The target is a KEOPS complex subunit from Thermococci, possibly one domain of it, with this sequence: MEVKARVEIVWHYGDDAKARAIAEAIQVDNESMPEELKKSLNVQTRWVDGDVITKVKYSGEIDTLIKALDDIVFSVKIAEDSVEV

The binder is an antibody Fv, numbered sequentially along each chain, and its starting heavy-chain and light-chain sequences are: VH: EVQLVQSGAEVKKPGASVKVSCEASGYTFLDHVINWVRQATGQGPEWMGWMKPHRGWTGYAQKFQGRVTLTGDTSISTAYMELSSLRSEDTAVYYCARVLGYPGLSGVGPLDLWGRGTLVTVSS VL: DIVMTQSPSILSASVGDRVTITCRASQTVSTYLAWYQQKPAEAPKLLIYKASTLQSGVPSRFSGSGSGTEFTLTISSLQPDDFGIYYCQQYYGSSANFGQGTKVEIK

The structures and the verdicts on binding that follow all come from computation, not from laboratory measurement.

The first mutant carries one replacement, heavy-chain arginine 55 to glutamine, in the second heavy-chain loop (CDR-H2). Arg55 lies against the target's Asp70 and forms a salt bridge with it. Once glutamine is in place, the interaction with the target is predicted to be strengthened, and the mutant becomes the current lead. Gln55 hydrogen-bonds to Asp70 and to the backbone of the target's Lys67. A likely reason is that a neutral side chain still satisfies Asp70 without setting a positive charge near Lys67.

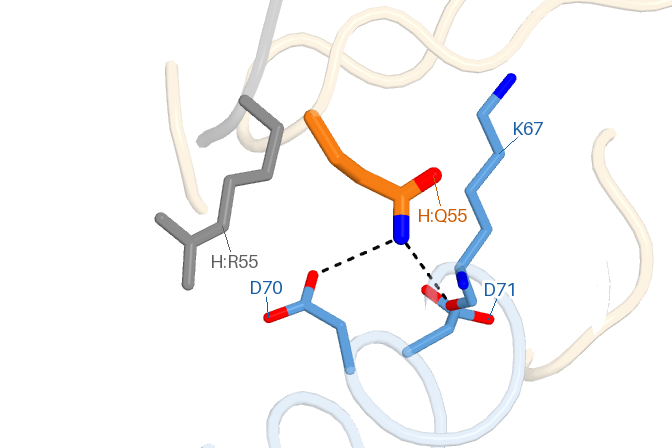
Heavy-chain arginine 55 (gray) to glutamine (orange), with the target's Lys67, Asp70 and Asp71 in blue. Dashes in these pictures mark polar contacts in a single prediction; the discussion ignores those that don't recur across predictions.

The next mutant changes light-chain serine 94 to asparagine, in the third light-chain loop (CDR-L3). In the current lead, Ser94 rests against the target's Pro34. Put simply, asparagine 94 is predicted to make this binder stick to the target less tightly, so the lead stands. Asn94 keeps the Pro34 contact and adds a hydrogen bond to the target's Glu36. Across the interface, heavy-chain Gln55 exchanges its bond to the Lys67 backbone for one to Asp71, and heavy-chain Trp57 loses Ala68. The contacts don't settle why the result is worse, but an added hydrogen bond is evidently no guarantee of a better prediction.

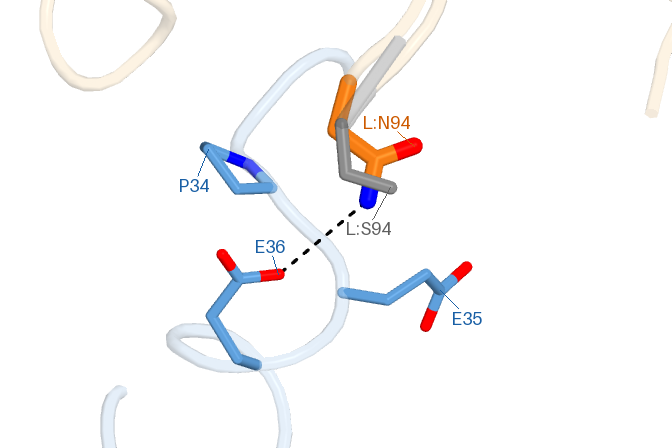
Light-chain serine 94 to asparagine, with the target's Pro34, Glu35 and Glu36.

Another mutant turns heavy-chain leucine 30 to threonine, in the first heavy-chain loop (CDR-H1). Leu30 makes only marginal contact with the target's Phe74. Carrying threonine 30, the binder is probably about the same as the current lead, which is kept. Thr30 is just as marginal against Phe74, although heavy-chain Tyr102 no longer reaches the target's Ile78. With so little contact at position 30 to begin with, exchanging a greasy side chain for a polar one probably puts little at stake.

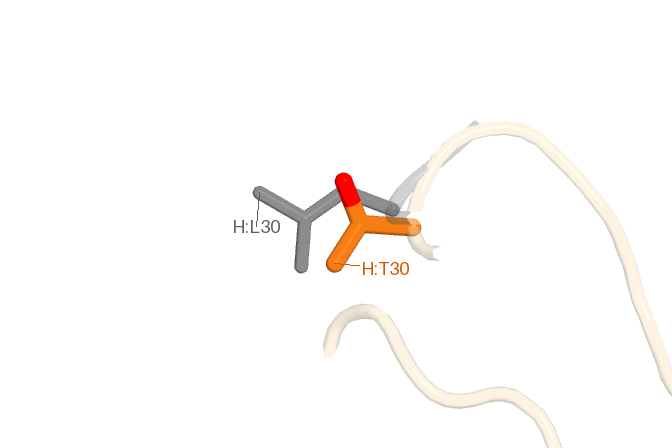
Heavy-chain leucine 30 to threonine, with no target residue close enough to be drawn.

The next mutant combines three replacements: heavy-chain tyrosine 102 to serine, light-chain glycine 93 to serine and light-chain serine 94 to aspartate. Tyr102, in the third heavy-chain loop (CDR-H3), hydrogen-bonds to the target's Asp71 and lies against Asp71, Phe74, Ser75 and Ile78. Gly93 shares a backbone hydrogen bond with the target's Ser32, and Ser94 touches Pro34. Against this target, the triple mutant is predicted to be a far worse binder than the current lead, which remains in place. No reliable placement emerges for the new residues, so their contacts can't be read. Serine is too small to cover what Tyr102 covers, which may contribute, but the three changes are not separated.

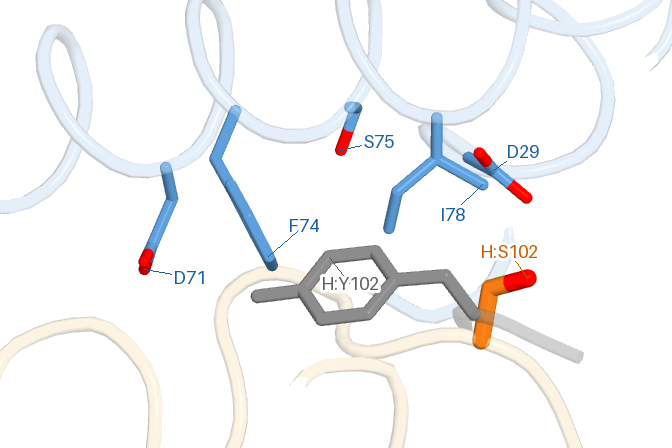
Heavy-chain tyrosine 102 to serine, with the target's Asp29, Asp71, Phe74, Ser75 and Ile78.

A double mutant follows: heavy-chain aspartate 31 to tryptophan, in CDR-H1, and heavy-chain serine 106 to glutamate, in CDR-H3. Asp31 sits against the target's Ile78, while Ser106 grazes Ser32 and Pro34. Once both are made, the interaction with the target is predicted to be badly undermined, and the lead is unchanged. The modelled position of neither new side chain can be trusted. One possible factor is that Glu106 brings a negative charge toward a target region already holding Glu31, Glu35 and Glu36, though Trp31 could equally be to blame.

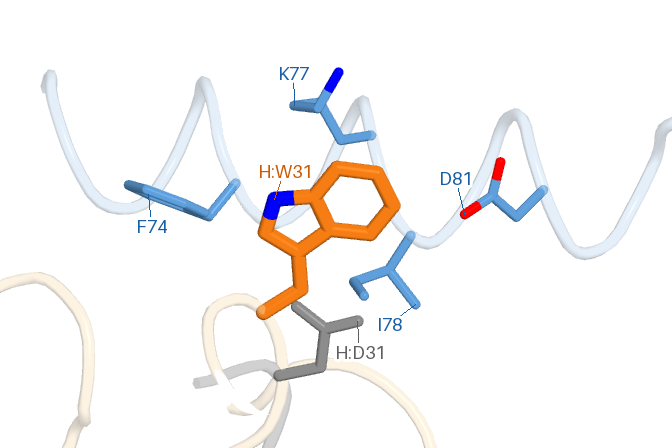
Heavy-chain aspartate 31 to tryptophan, with the target's Phe74, Lys77, Ile78 and Asp81.

The next mutant returns to light-chain serine 94, this time to glycine. Ser94 still rests on the target's Pro34 in the lead. Put simply, glycine 94 is predicted to make this binder stick to the target about as well as before, and the lead is not replaced. Gly94 gives up the Pro34 contact and shares a backbone hydrogen bond with the target's Ser32. The serine side chain therefore seems to contribute little here.

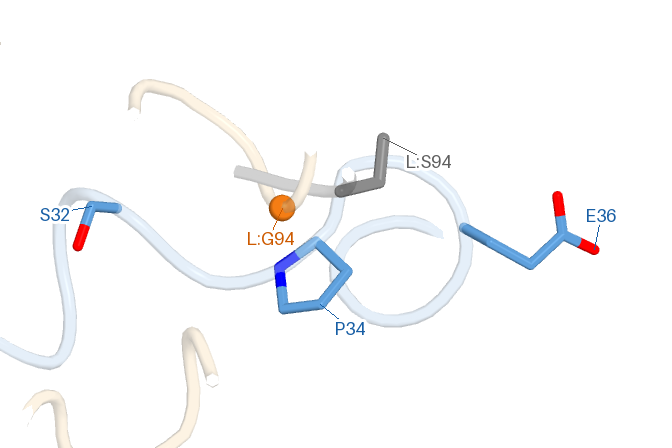
Light-chain serine 94 to glycine, with the target's Ser32, Pro34 and Glu36.

Another triple mutant takes heavy-chain leucine 105 to threonine, light-chain glycine 93 to serine and light-chain serine 94 to tyrosine. Leu105, in CDR-H3, nestles among the target's Met33, Ala68, Asp71 and Ile72. Gly93 holds its backbone bond to Ser32, and Ser94 its contact with Pro34. Carrying all three, the binder is probably much weaker than the current lead, which stays. The new side chains cannot be placed with confidence. Threonine is smaller and more polar than leucine, so it may suit the largely greasy surroundings of position 105 poorly, but the light-chain changes could matter as much.

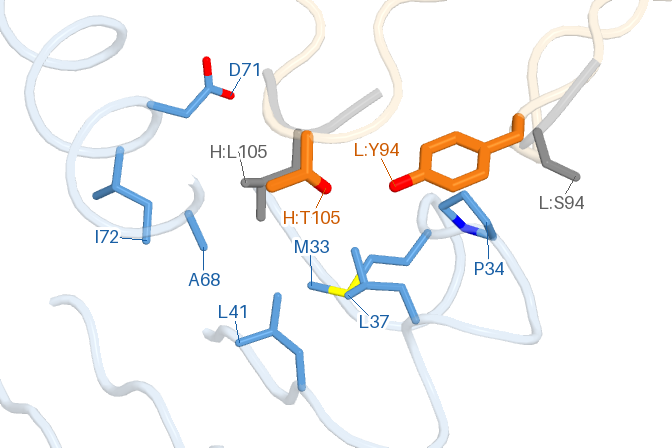
Heavy-chain leucine 105 to threonine and light-chain serine 94 to tyrosine, with the target's Met33, Pro34, Leu37, Leu41, Ala68, Asp71 and Ile72.

The next mutant tests heavy-chain leucine 105 alone, replacing it with phenylalanine. The starting point is the same set of contacts: the target's Met33, Ala68, Asp71 and Ile72. Against this target, the phenylalanine 105 mutant is predicted to be a far worse binder than the current lead, and it is set aside. Phe105 reaches Met33, Leu37, Leu41, Val43 and Ile72, but gives up Ala68 and Asp71. Nearby, heavy-chain Gln55 loses its bonds to Asp70 and the Lys67 backbone and bonds to Asp71 instead. The larger ring is greasy enough, so its size is the likelier problem.

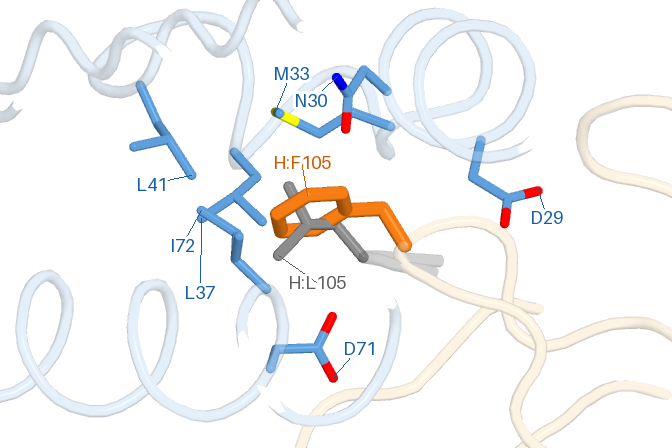
Heavy-chain leucine 105 to phenylalanine, with the target's Asp29, Asn30, Met33, Leu37, Leu41, Asp71 and Ile72.

A double mutant now trims two CDR-H3 side chains: heavy-chain tyrosine 102 to alanine and heavy-chain leucine 105 to alanine. Between them, the old residues supply the hydrogen bond to the target's Asp71 and contacts running from Met33 and Ala68 to Phe74 and Ile78. Once both are cut back, the interaction with the target is predicted to be severely undermined, and the lead holds. The model gives no dependable position for either alanine. Losing so much side-chain surface is a plausible cause, though the pair doesn't show how the loss divides.

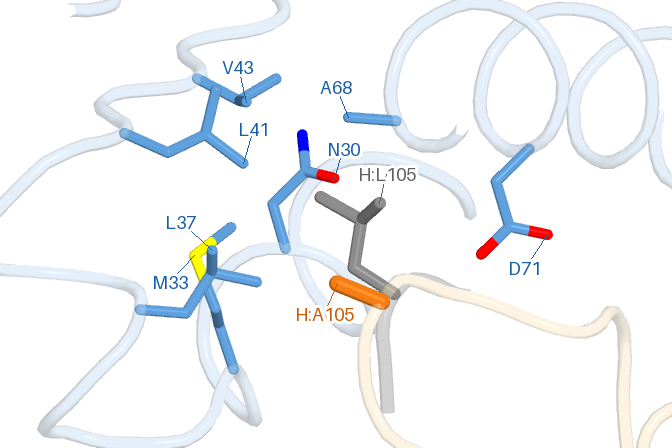
Heavy-chain leucine 105 to alanine, with the target's Asn30, Met33, Leu37, Leu41, Val43, Ala68 and Asp71.

The next mutant joins heavy-chain leucine 105 to isoleucine, heavy-chain serine 106 to leucine and light-chain glycine 93 to asparagine. Leu105 fills its place by Met33, Ala68, Asp71 and Ile72 of the target, Ser106 skims Ser32 and Pro34, and Gly93 keeps its backbone bond to Ser32. Put simply, the three together are predicted to make this binder stick to the target far less tightly, so nothing is carried forward. Their contacts remain unresolved. Isoleucine is as greasy as leucine but differently shaped, which may matter, yet either partner could also be responsible.

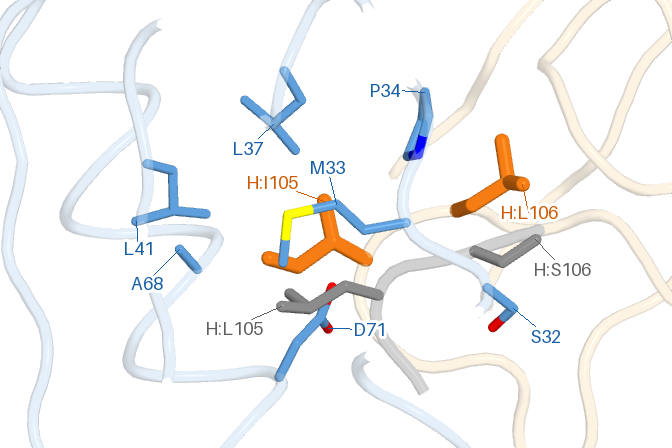
Heavy-chain leucine 105 to isoleucine and serine 106 to leucine, with the target's Ser32, Met33, Pro34, Leu37, Leu41, Ala68 and Asp71.

Another mutant combines heavy-chain aspartate 31 to histidine, heavy-chain glutamine 55 to serine and light-chain tyrosine 92 to phenylalanine. Asp31 touches the target's Ile78, Gln55 bonds to Asp70 and the Lys67 backbone, and Tyr92, in CDR-L3, only brushes Lys38. Carrying all three, the binder is probably stronger than the current lead, and it takes over that role. His31 keeps Ile78, Ser55 merely grazes Asp70, and Phe92 now lies against Glu31 and Ser32. Removing the negative charge at position 31, not far from the target's Asp81, may help, but the gain belongs to the set.

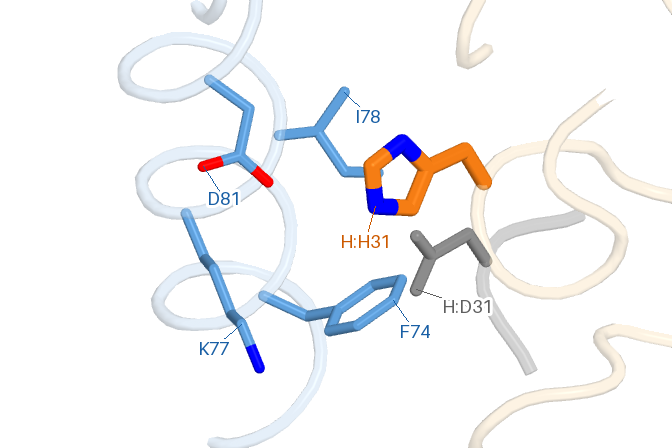
Heavy-chain aspartate 31 to histidine, with the target's Phe74, Lys77, Ile78 and Asp81.

The next mutant brings heavy-chain leucine 30 to isoleucine, heavy-chain serine 106 to phenylalanine and light-chain tyrosine 32 to serine. Leu30 and Ser106 touch the target only lightly, at Phe74 and at Ser32 and Pro34. Tyr32, in the first light-chain loop (CDR-L1), hydrogen-bonds to Asp29 and lies against Asp29 and Ser32. Against this target, the triple mutant is predicted to be a worse binder than the current lead, which is retained. Ile30 settles on Phe74, and Phe106 gains Met33, Leu37 and Leu41, but light-chain Ser32 has no lasting contact. The loss of the tyrosine's contacts may outweigh the new greasy ones, though the changes are not tested apart.

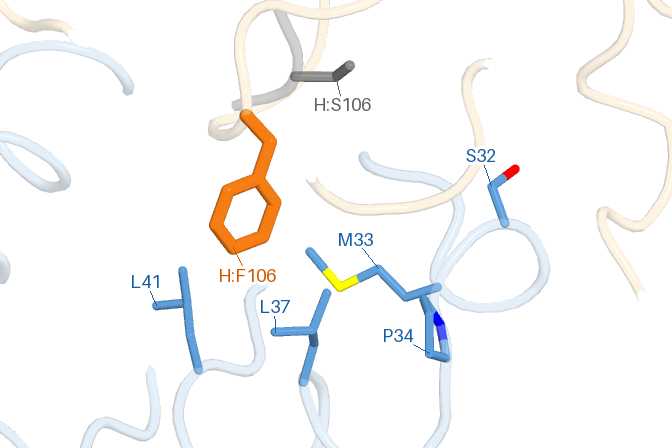
Heavy-chain serine 106 to phenylalanine, with the target's Ser32, Met33, Pro34, Leu37 and Leu41.

A single replacement follows in CDR-H3, heavy-chain glycine 104 to alanine. Gly104 lightly touches the target's Asp71 and Ser75. Once alanine is in place, the interaction with the target is predicted to be strengthened, and this mutant becomes the current lead. Ala104 still touches both residues lightly and now also reaches Ile26 and Val28, while the backbone of neighboring Leu105 gains a hydrogen bond to Asp71. A small greasy group beside Ile26 and Val28 is a reasonable explanation.

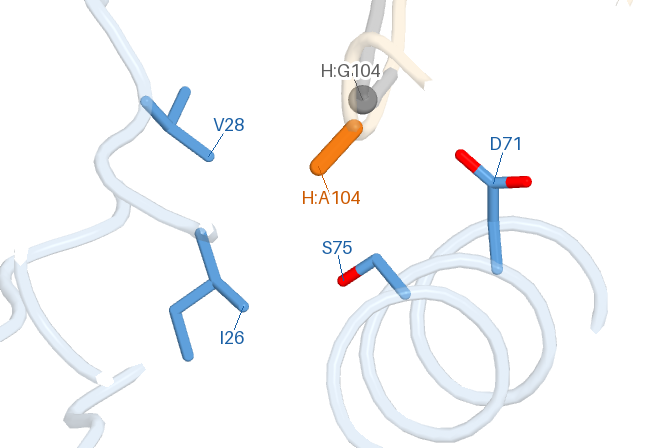
Heavy-chain glycine 104 to alanine, with the target's Ile26, Val28, Asp71 and Ser75.

The next mutant changes heavy-chain proline 103 to asparagine, also in CDR-H3. Pro103 has only a faint contact with the target's Asp71. Put simply, asparagine 103 is predicted to make this binder stick to the target much less tightly, and the lead is kept. Asn103 faintly touches Asp29 and Ser32 instead. Elsewhere, heavy-chain Trp57 loses Leu37, Leu105 loses Val28, and light-chain Tyr32 loses its hydrogen bond to Asp29. These losses accompany the decline, but the contacts at position 103 itself are too slight to explain its size.

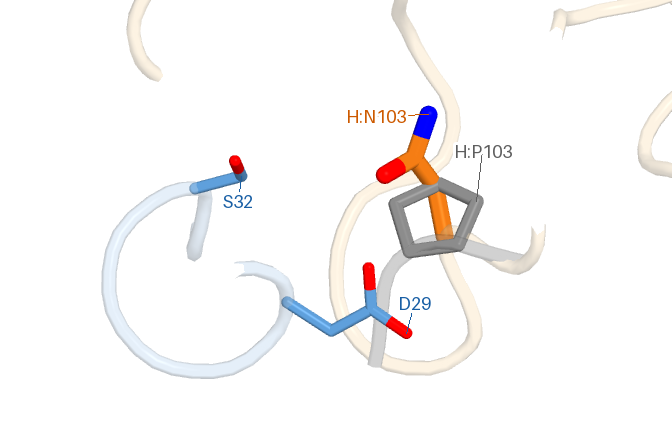
Heavy-chain proline 103 to asparagine, with the target's Asp29 and Ser32.

Another mutant replaces heavy-chain glycine 107 with alanine, near the far end of the same loop. Gly107 has no steady contact with the target. Carrying alanine 107, the binder is probably weaker than the current lead, which stands. Ala107 doesn't touch the target either, and the one recorded loss is light-chain Phe92's contact with Ser32. Any effect is presumably indirect, and the contacts don't reveal its route.

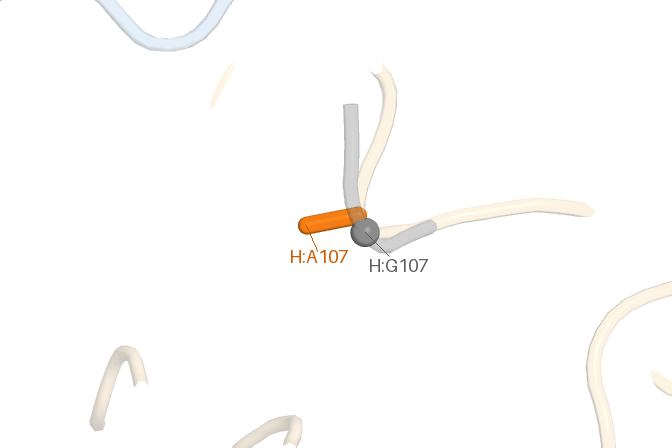
Heavy-chain glycine 107 to alanine, with no target residue close enough to be drawn.

The next mutant pairs heavy-chain valine 33 to threonine, in CDR-H1, with heavy-chain proline 103 to arginine. Val33 makes no steady contact with the target, and Pro103 barely meets Asp71. Against this target, the double mutant is predicted to be a better binder than the current lead, and it becomes the new one. Thr33 still makes no steady contact, while Arg103 hydrogen-bonds to the target's Ser32. Light-chain Gly93 gives up its backbone bond to that same residue. A positive side chain plausibly suits a neighborhood containing Asp29 and Glu31, but threonine 33 may share in the gain.

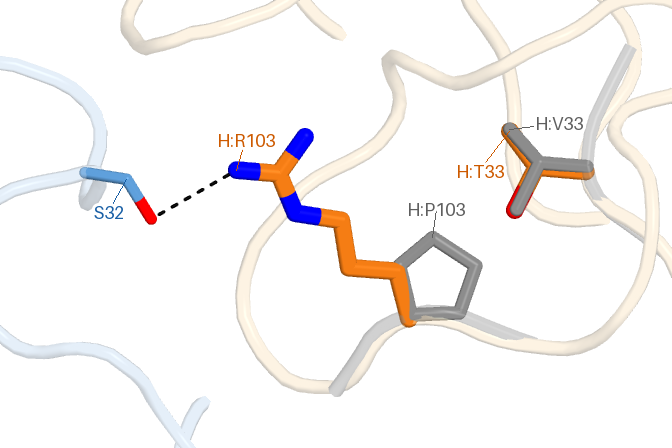
Heavy-chain proline 103 to arginine and valine 33 to threonine, with the target's Ser32.

Another double mutant makes heavy-chain tyrosine 102 to phenylalanine and light-chain phenylalanine 92 to tyrosine. Tyr102 bonds to the target's Asp71 and lies against Asp71, Phe74, Ser75 and Ile78; Phe92 covers Glu31 and Ser32. Once both are made, the interaction with the target is predicted to be undermined, and the lead is unchanged. Phe102 keeps all its neighbors but lacks the hydrogen bond. Tyr92 keeps its own and adds a bond to the backbone of Glu31, while light-chain Ser94 loses one to the backbone of Glu35. The missing bond to Asp71 is a likely contributor, though not an isolated one.

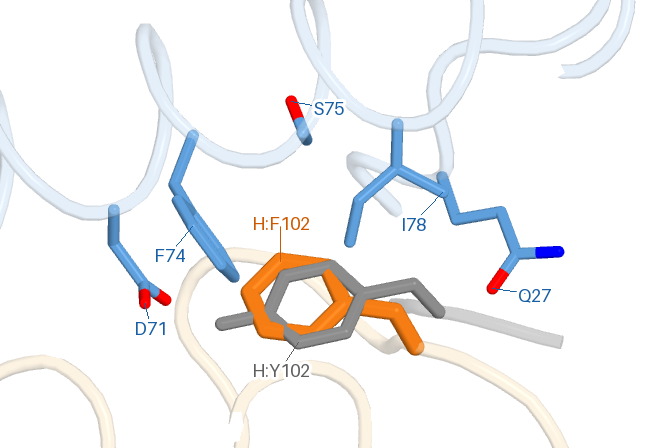
Heavy-chain tyrosine 102 to phenylalanine, with the target's Gln27, Asp71, Phe74, Ser75 and Ile78.

The next mutant unites heavy-chain leucine 30 to isoleucine, histidine 31 to arginine and serine 55 to threonine. Leu30 grazes the target's Phe74, His31 sits on Ile78, and Ser55 grazes Asp70. Put simply, the three are predicted to make this binder stick to the target less tightly, so the lead remains. Ile30 settles on Phe74, Arg31 forms a salt bridge with Asp81, and Thr55 rests on Asp70. Meanwhile, heavy-chain His54 loses its hydrogen bond to Asp70, and light-chain Tyr32 and Phe92 lose contact with Asp29 and Glu31. Those losses may cancel the local gains, but the set can't show which change causes them.

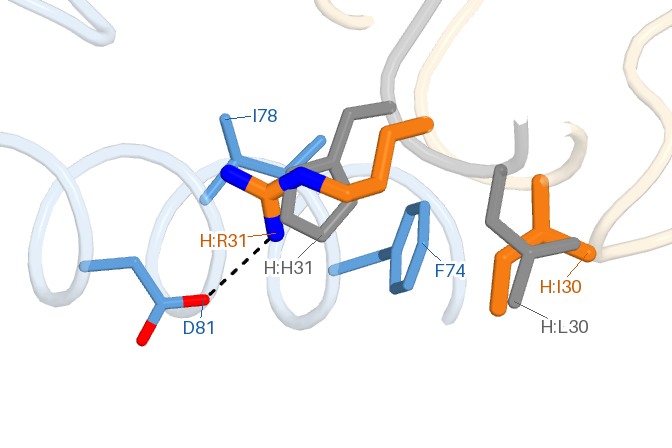
Heavy-chain histidine 31 to arginine and leucine 30 to isoleucine, with the target's Phe74, Ile78 and Asp81.

The best design overall is therefore the mutant that added threonine 33 and arginine 103, predicted to bind far better than the starting antibody: VH: EVQLVQSGAEVKKPGASVKVSCEASGYTFLHHTINWVRQATGQGPEWMGWMKPHSGWTGYAQKFQGRVTLTGDTSISTAYMELSSLRSEDTAVYYCARVLGYRALSGVGPLDLWGRGTLVTVSS VL: DIVMTQSPSILSASVGDRVTITCRASQTVSTYLAWYQQKPAEAPKLLIYKASTLQSGVPSRFSGSGSGTEFTLTISSLQPDDFGIYYCQQYFGSSANFGQGTKVEIK

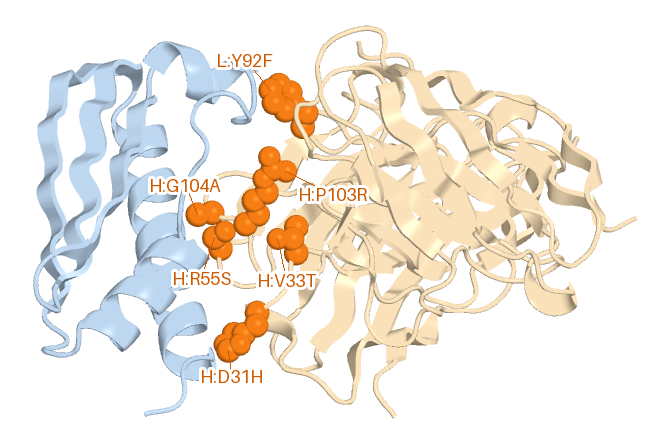
The whole final complex, with the target in pale blue, the binder in pale orange and the side chains that differ from the start as orange spheres.

For this target, the predictions favor a heavy-chain CDR-H3 that pairs greasy contact with well-placed polarity. Position 102 favors tyrosine, whose ring covers Phe74 and Ile78 while it hydrogen-bonds to Asp71; serine, alanine and phenylalanine all appear in weaker mutants, though never alone. Position 105 favors leucine: phenylalanine fails badly by itself, and threonine, alanine and isoleucine fail in combinations. Alanine helps at 104 but hurts at 107, so glycines in this loop are not interchangeable. Arginine at 103 looks favorable alongside threonine 33, whereas asparagine there is strongly disfavored.

Around the acidic Asp70 and Asp71, Lys52 offers a salt bridge, and His54 and Trp57 add further contacts, although none of these three is varied. Position 55 does better with neutral glutamine than with arginine, and serine serves within a successful set. Histidine at 31 also belongs to that set. On the light chain, an aromatic residue at 32 and at 92 covers the stretch from Asp29 to Ser32, and position 94 favors something small, with glycine matching serine and asparagine falling short. What to avoid is bulk at 105, added negative charge facing the target's acidic residues, and the assumption that one more contact means a stronger predicted binder.